The target is a putative DNA-binding protein of the MmcQ/YjbR family, from Marinimicrobium. Its binding site spans strands and loops, mixing positively charged side chains with nonpolar ones.

Target sequence: MDYESAKASILAKPEAVELQPAGPGVASFKVCHKLFATLAEGEDGVPYINLKCEPNRAQELRDTYPAIQPGHRMNKVHWNSVILDGSVPEDLILELIDHSYERVVENLPPADQQRLLGR

Starting design, a helical minibinder of 63 residues: PTLTPADMARMAARVVELAAEELADMPKLTPEELMLHVPELIETARREILEAKEARRRRRRRQ

Modelled complex:
């Protein structure tokens, strides 16, 4: 999964908005004004995604995949970085995007949750 | 509708709350980096205040 494919997958989430913040090299993505993903390039030019994750699952993922690390420049309890070096399966990356989105949306008002998650 | 002084105070308070949320997610933001986010936070707060005023106006019309 490359940078543009990752961006497309993030933006496919309902009402996802890309912010072009003035920070160089980092794209931020929000739903209802809440951050659920960032996409950046590492110093080696390899892209990585920051995603929210349930803390126990976040640790299990870090223990399993060397390319999943504590969120770079993020809250490390709630955020993982997923390095897009090919070692993490694409279907897992897509699931983790969904997981991050759902964790953010579940803290929104009930009407927004119902609209965004079909609940 | 225009923002009253009370609305502007609510907007300022909301911006502080939104900035705290940004820092909770990204605790290593420098003041310079945080300032890059502030215009979006102001617009978010402004939109929330205006939407709340519109909702109150619509409720009054339905009565």
């Amino acid at each position: 999964m490359d940078y543009e494919s990752a961006k497309a997958s993030i933006l496919a989430k309902p009402e996802a908005v890309e912010l072009q913040p003035a920070g160089p090299g980092v794209a931020s993505f929000k739903v209802c004004h809440k951050l659920f993903a960032t996409l950046a390039e590492g110093e080696d030019g390899v892209p990585y995604i920051n995603l929210k994750c349930e803390p126990n699952r976040a640790q299990e993922l870090r223990d399993t995949y060397p390319a999943i690390q504590p969120g770079h420049r993020m809250n490390k309890v709630h955020w993982n970085s997923v390095i897009l070096d090919g070692s993490v399966p694409e279907d897992l990356i897509l699931e983790l995007i969904d997981h991050s989105y759902e964790r953010v949306v579940e803290n929104l008002p009930p009407a927004d949750q119902q609209r965004l998650l079909g609940r | 509708p225009t923002l009253t002084p009370a609305d502007m105070a609510r907007m300022a308070a909301r911006v502080v709350e939104l900035a705290a949320e940004e820092l909770a997610d990204m605790p290593k933001l420098t003041p310079e980096e945080l300032m890059l986010h502030v215009p979006e936070l102001i617009e978010t707060a402004r939109r929330e205040i205006l939407e709340a005023k519109e909702a109150r106006r619509r409720r009054r019309r339905r009565q």

The target's strands contribute Leu19, Lys30, Lys34, Leu35, Lys52 and Trp79, and its loops add Pro21, Ala22, His33 and the stretch from Arg73 to Lys76. The binder faces them with two helices and the connecting loop. Below, residues belong to the binder unless assigned to the target.

All structures and effects on binding are computed predictions, not measurements. Each candidate is made from the working design, the best one so far, and compared with it.

## Candidate 1

Phenylalanine in place of Asp25, with aspartate in place of Pro27: probably a worse binder, by prediction. Asp25, at the end of the first helix, hydrogen-bonds to target Trp79 and Asn75, while Pro27 in the loop rests against target Met74 and Asn75. The candidate cannot be placed reliably on the target. Either the bulky ring or the loss of the rigid proline could be responsible.

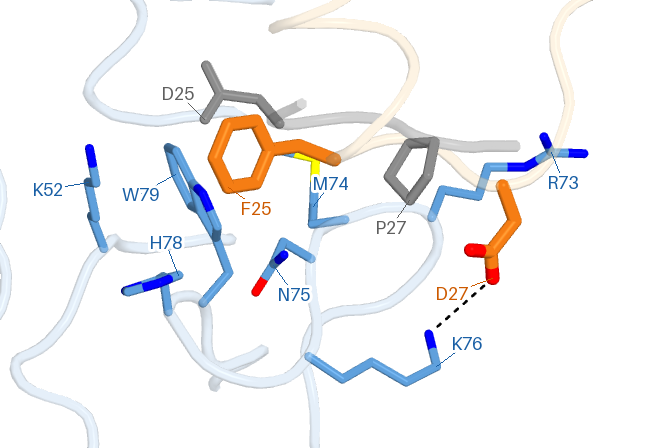
Phenylalanine in place of Asp25 and aspartate in place of Pro27 near target Met74, Asn75 and Trp79, with old side chains gray, new ones orange and target residues blue. Throughout, dashed lines are the polar contacts of just the one model drawn; the text follows the consensus of the predictions, so the two can differ.

## Candidate 2

Here the mutation is histidine in place of Glu40, and predicted binding holds. On the second helix, Glu40 lies against target Leu19 and forms a salt bridge with target Lys30. Histidine touches both and hydrogen-bonds to the lysine, which may compensate for the lost charge pair. The working design is unchanged.

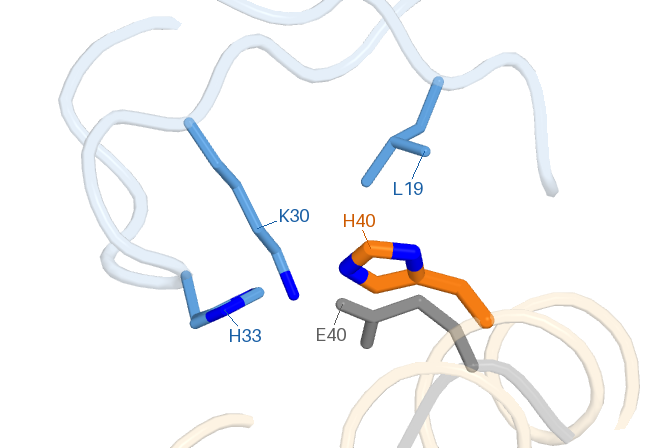
Histidine in place of Glu40, with target Leu19, Lys30 and His33.

## Candidate 3

Tryptophan in place of Glu22, with lysine in place of Asp25, is expected to be detrimental to binding. Glu22 on the first helix pairs with target Lys30 in the working design, whereas the candidate has no dependable bound arrangement. Removing two acids and adding a positive charge plausibly suits this lysine-rich surface poorly.

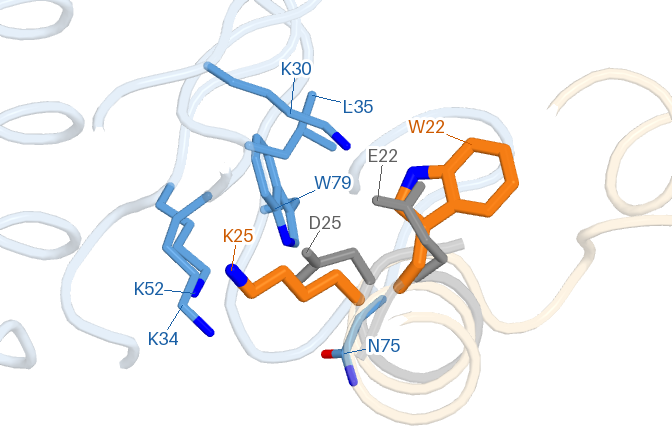
Lysine in place of Asp25 and tryptophan in place of Glu22, overlaid on the earlier pose with target Lys30, Lys52 and Trp79.

## Candidate 4

Glutamine in place of Arg14, asparagine in place of Asp25, valine in place of Leu36 and lysine in place of Arg47: a predicted loss in binding. Arg14 sits near a like charge, target Lys34; Leu36 meets target Ala22; and Arg47 grazes target His33. Any relief of repulsion seems outweighed, perhaps by neutralizing Asp25, but the candidate's placement is too uncertain to tell.

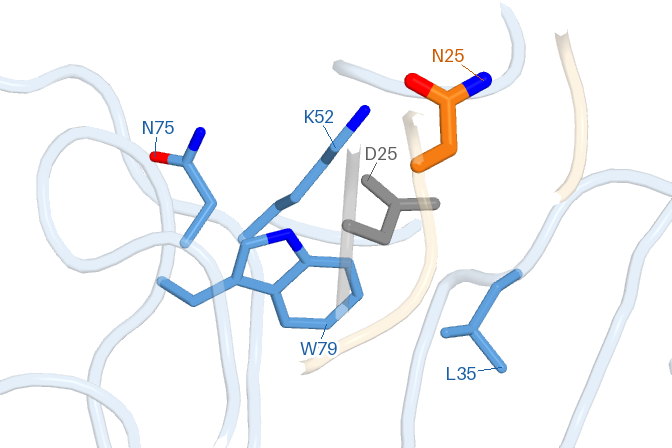
Asparagine in place of Asp25, overlaid on the earlier pose with target Leu35, Lys52, Asn75 and Trp79.

## Candidate 5

This time it is valine in place of Asp25, and modelled binding worsens. No convincing complex emerges. Valine is nonpolar, branched close to the backbone and unable to accept a side-chain hydrogen bond from target Trp79, suggesting that nonpolar contact alone is not enough here.

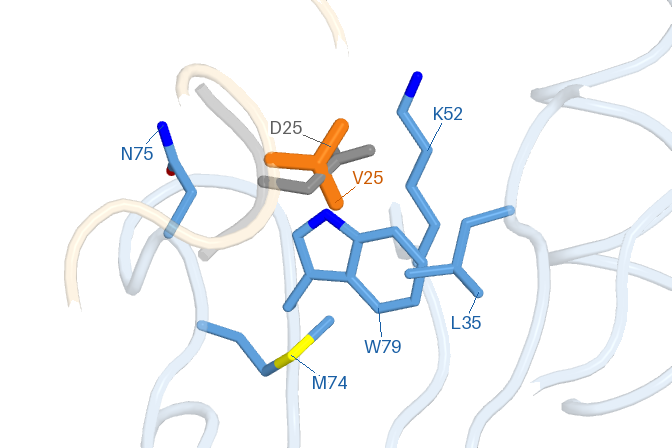
Valine in place of Asp25, with target Leu35, Lys52, Asn75 and Trp79.

## Candidate 6

Threonine in place of Arg14, asparagine in place of both Glu21 and Pro27, and glutamate in place of Lys28 are together predicted to harm binding. The mutations remove the acid that pairs with target Lys34 and the proline that lies on target Met74, and alter charges near target Lys34 and Arg73. Without a trustworthy model of the complex, their separate effects remain unknown.

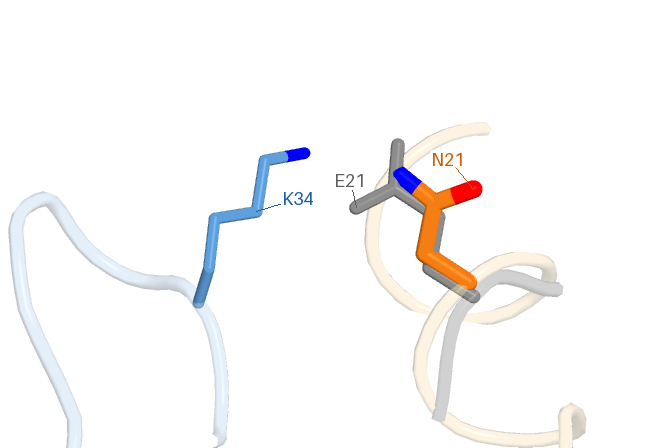
Asparagine in place of Glu21, overlaid on the earlier pose with target Lys34.

## Candidate 7

Methionine in place of Leu36: probably a neutral change in computed binding. Both side chains reach from the second helix to target Ala22, so a flexible nonpolar residue of similar size seems to do the same job. Leucine stays.

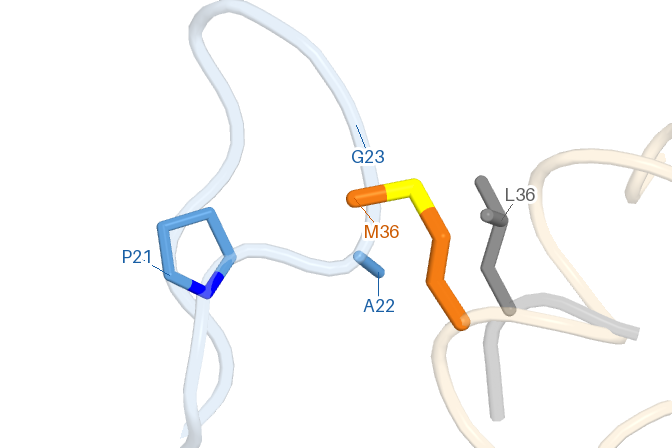
Methionine in place of Leu36, with target Pro21, Ala22 and Gly23.

## Candidate 8

With glutamate in place of Lys28, predicted binding improves. The loop lysine only brushes target Arg73, a like charge. Glutamate settles against that arginine and forms a salt bridge with target Lys76, so the reversal probably turns repulsion into attraction. The same mutation is part of candidate 6, where its companions apparently mask the benefit. This candidate becomes the working design.

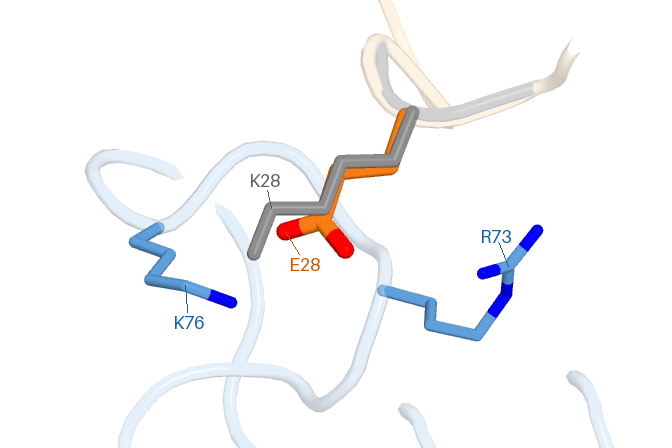
Glutamate in place of Lys28, with target Arg73 and Lys76.

## Candidate 9

Tyrosine in place of Glu21, aspartate in place of Glu22, valine in place of Pro27 and tryptophan in place of His37 are expected to weaken binding. Tyrosine touches target Lys34 without the former salt bridge, while aspartate keeps the one to target Lys30. Valine gains a backbone hydrogen bond to target Arg73 but leaves target Asn75, and position 37 shifts from target Ala22 to target Leu19.

New contacts appear at target His33 and Gly23, but Asp25 stops resting on target Leu35, and Glu28 on target Arg73. The lost charge pair and altered loop may outweigh the gains.

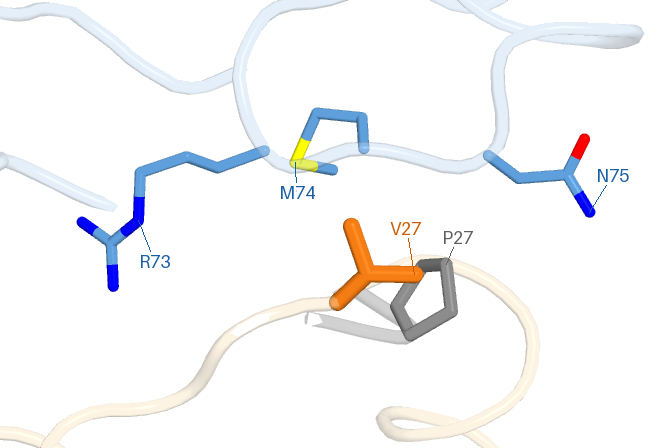
Valine in place of Pro27, with target Arg73, Met74 and Asn75.

## Candidate 10

Aspartate in place of Glu21, with proline in place of Leu36: modelled as a worse binder. The salt bridge to target Lys34 survives, but position 36 lets go of target Ala22 and Asp25 loses touch with target Leu35. Proline, which tends to disrupt helices, is the likelier cause.

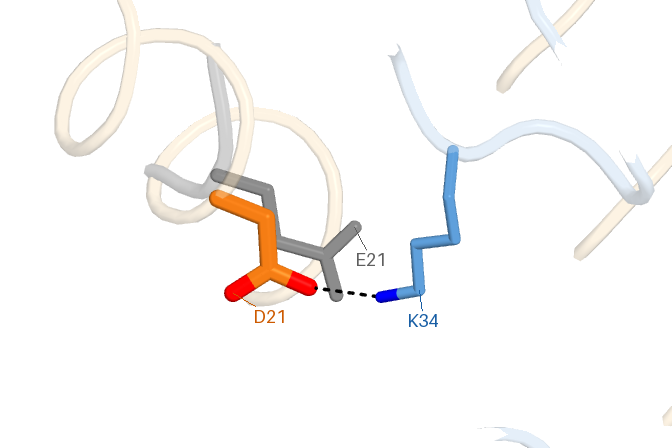
Aspartate in place of Glu21, with target Lys34.

## Candidate 11

Here it is leucine in place of Ala24 and arginine in place of Glu48, and predicted binding worsens sharply. Ala24 hydrogen-bonds to target Asn75 through its backbone, and Glu48 has no lasting contact. The candidate finds no reliable position on the target. The old contacts do not explain so large a loss.

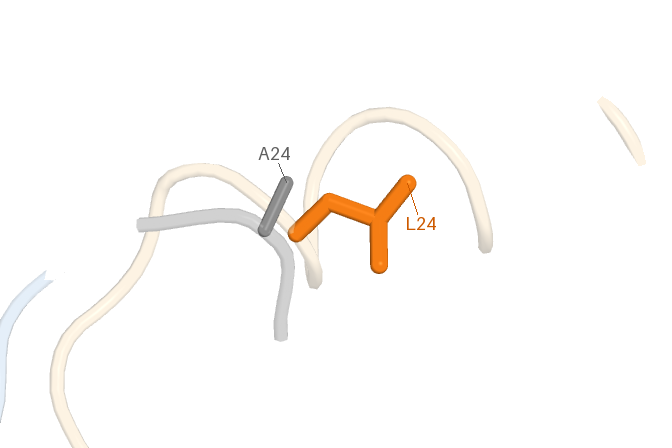
Leucine in place of Ala24, with no target residue close enough to draw.

## Candidate 12

Valine in place of Asp25, now alongside Glu28, is predicted to be highly detrimental to binding. In this working design, Asp25 also forms a salt bridge with target Lys52. Valine supplies neither that charge nor a hydrogen-bond partner for target Trp79, which may be why the bound arrangement is again unresolved.

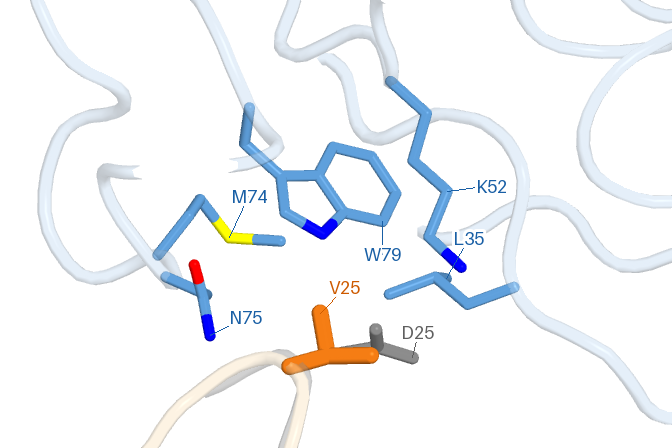
Valine in place of Asp25, overlaid on the earlier pose with target Lys52, Asn75 and Trp79.

## Candidate 13

Alanine in place of Pro27: a far worse binder, by prediction. The proline ring fits against target Met74 and Asn75, and without it the complex cannot be modelled with confidence. Proline probably provides both a contact surface and a restraint that holds neighboring binder residues in position.

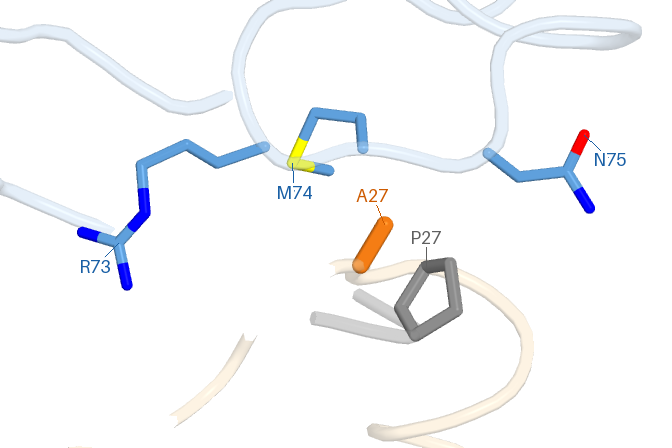
Alanine in place of Pro27, with target Arg73, Met74 and Asn75.

## Candidate 14

With aspartate in place of both Glu21 and Glu22, asparagine in place of Asp25 and glutamine in place of Glu28, computed binding worsens. The shorter acids keep their salt bridges. Asn25 preserves the hydrogen bonds to target Asn75 and Trp79 but loses the pairing with target Lys52, and Gln28 only skims target Arg73 and Lys76. Ala24's hydrogen bond and Glu40's salt bridge also disappear. Similar shape seems a poor substitute for negative charge, though no mutation is isolated here.

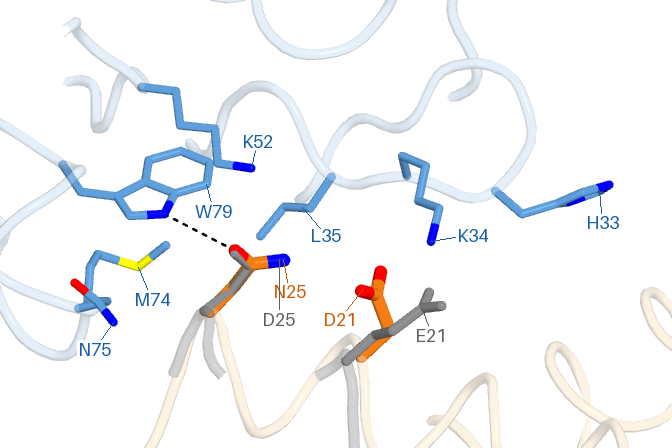
Asparagine in place of Asp25 and aspartate in place of Glu21, with target Lys34, Lys52, Asn75 and Trp79.

## Candidate 15

Aspartate in place of Glu21, on its own, is expected to be neutral for binding. The shorter acid still reaches target Lys34, which points to the other mutations as the source of the losses in candidates 10 and 14. The working design keeps Glu21.

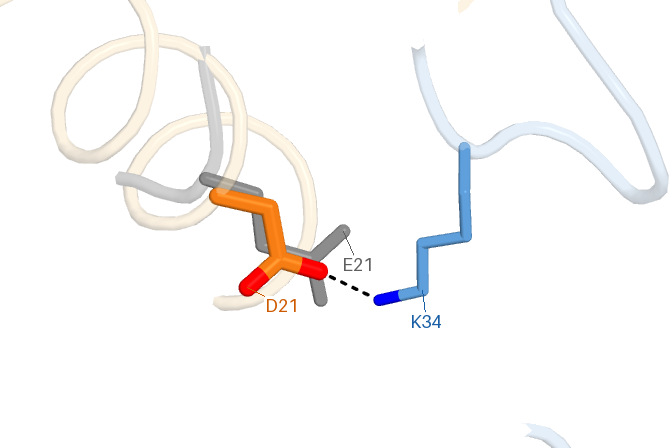
Aspartate in place of Glu21, beside target Lys34.

## Candidate 16

Alanine in place of Glu32, with histidine in place of Glu40: probably a better binder, as modelled. Position 32 makes no consistent target contact before or after, and His40 stays against target Leu19 while giving up the salt bridge to target Lys30. These contacts do not explain the gain. Histidine alone is neutral in candidate 2, so Ala32 may contribute, but that comparison lacks Glu28. Both mutations are carried forward.

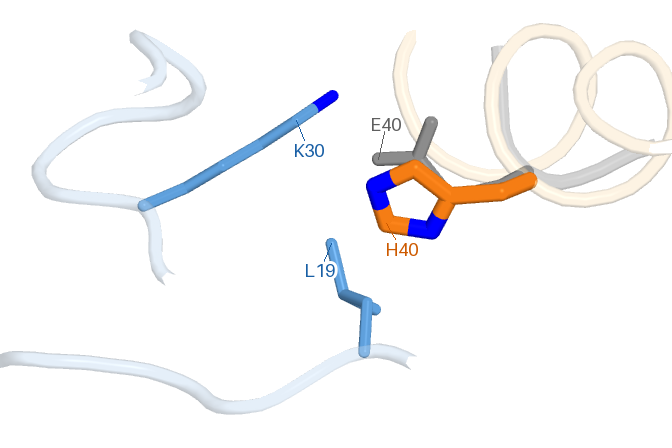
Histidine in place of Glu40, with target Leu19 and Lys30.

## Candidate 17

The mutations are methionine in place of Leu18, aspartate in place of Glu22, alanine in place of Leu29 and serine in place of Thr44, and predicted binding improves. Met18 reaches from the first helix to target His33, where leucine has no stable contact. Asp22 still pairs with target Lys30, Ala29 stays at the fringe of target Arg73, and Ser44 remains against target His33.

Elsewhere, Glu21 gains a hydrogen bond to target His33, Leu36 meets target Pro21, and His37 moves from that proline to target Leu19. Asp25 loses target Leu35, and Glu28 its bridge to target Lys76. A closer fit around target His33 may account for the net gain, but credit belongs to the set. All four enter the working design.

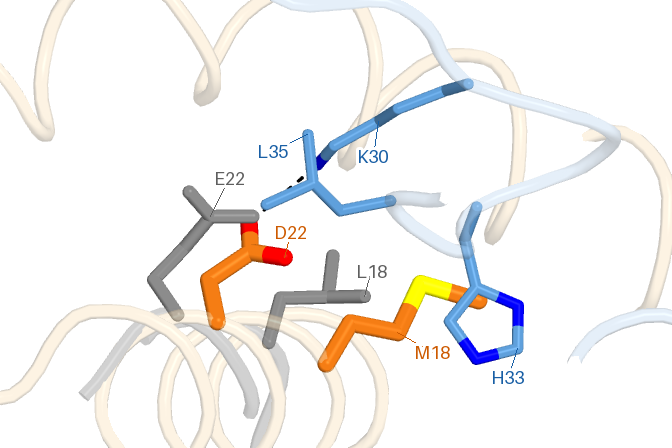
Aspartate in place of Glu22 and methionine in place of Leu18, with target Lys30, His33 and Leu35.

## Candidate 18

Leucine in place of Met18, glycine in place of Leu36, methionine in place of Leu41 and threonine in place of Ser44 are predicted to impair binding. Positions 18 and 44 still touch target His33, but Gly36 gives up target Pro21, and position 41 loses its glancing contacts. His37 trades target Lys30 for target Ser28, and Glu28 loses its salt bridge to target Arg73. Glycine, which removes a side chain and loosens helices, is a plausible cause. None of the four is kept.

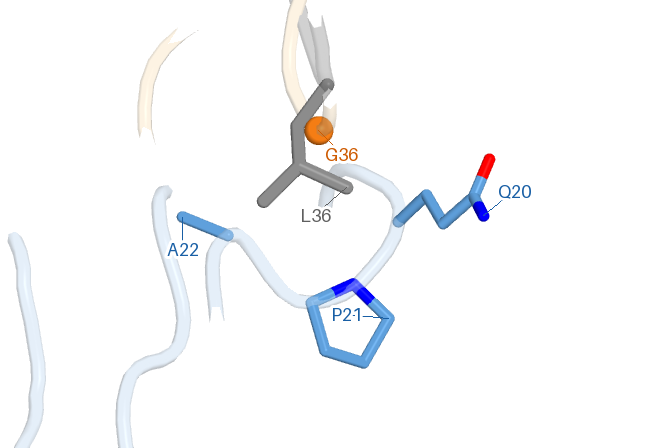
Glycine in place of Leu36, with target Gln20, Pro21 and Ala22.

## The final design

Candidate 17 is the best overall, with a confidently modelled interface and far better predicted binding than the start. It carries Met18, Asp22, Glu28, Ala29, Ala32, His40 and Ser44.

Final sequence: PTLTPADMARMAARVVEMAAEDLADMPEATPAELMLHVPHLIESARREILEAKEARRRRRRRQ

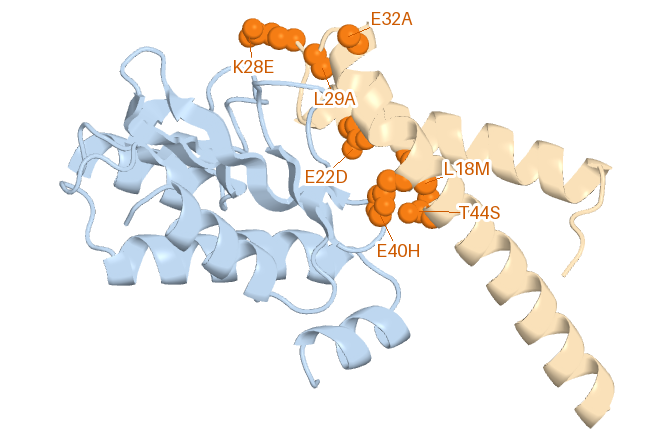
The final complex, with the target pale blue, the binder pale orange and side chains that differ from the start as orange spheres.

## What this target wants

The predictions favor acids facing the target's positive charges. Asp25 pairs with target Lys52 and hydrogen-bonds to target Trp79, while Glu28 and Glu33 meet target Arg73. At positions 21 and 22, either acid reaches target Lys34 and Lys30, respectively. Pro27 is strongly preferred to alanine against target Met74 and Asn75, beside the unvaried Met26.

On the second helix, the predictions favor leucine or methionine at 36 and accommodate histidines at 37 and 40 against target Leu19 and Lys30. Met18 and Ser44 both meet target His33, though their benefit is seen only within a group.

The clearest things to avoid are valine at 25, alanine at 27 and lysine at 28. Evidence from combined mutations also argues against other replacements of Asp25, proline or glycine at 36, and leucine at 24 together with arginine at 48.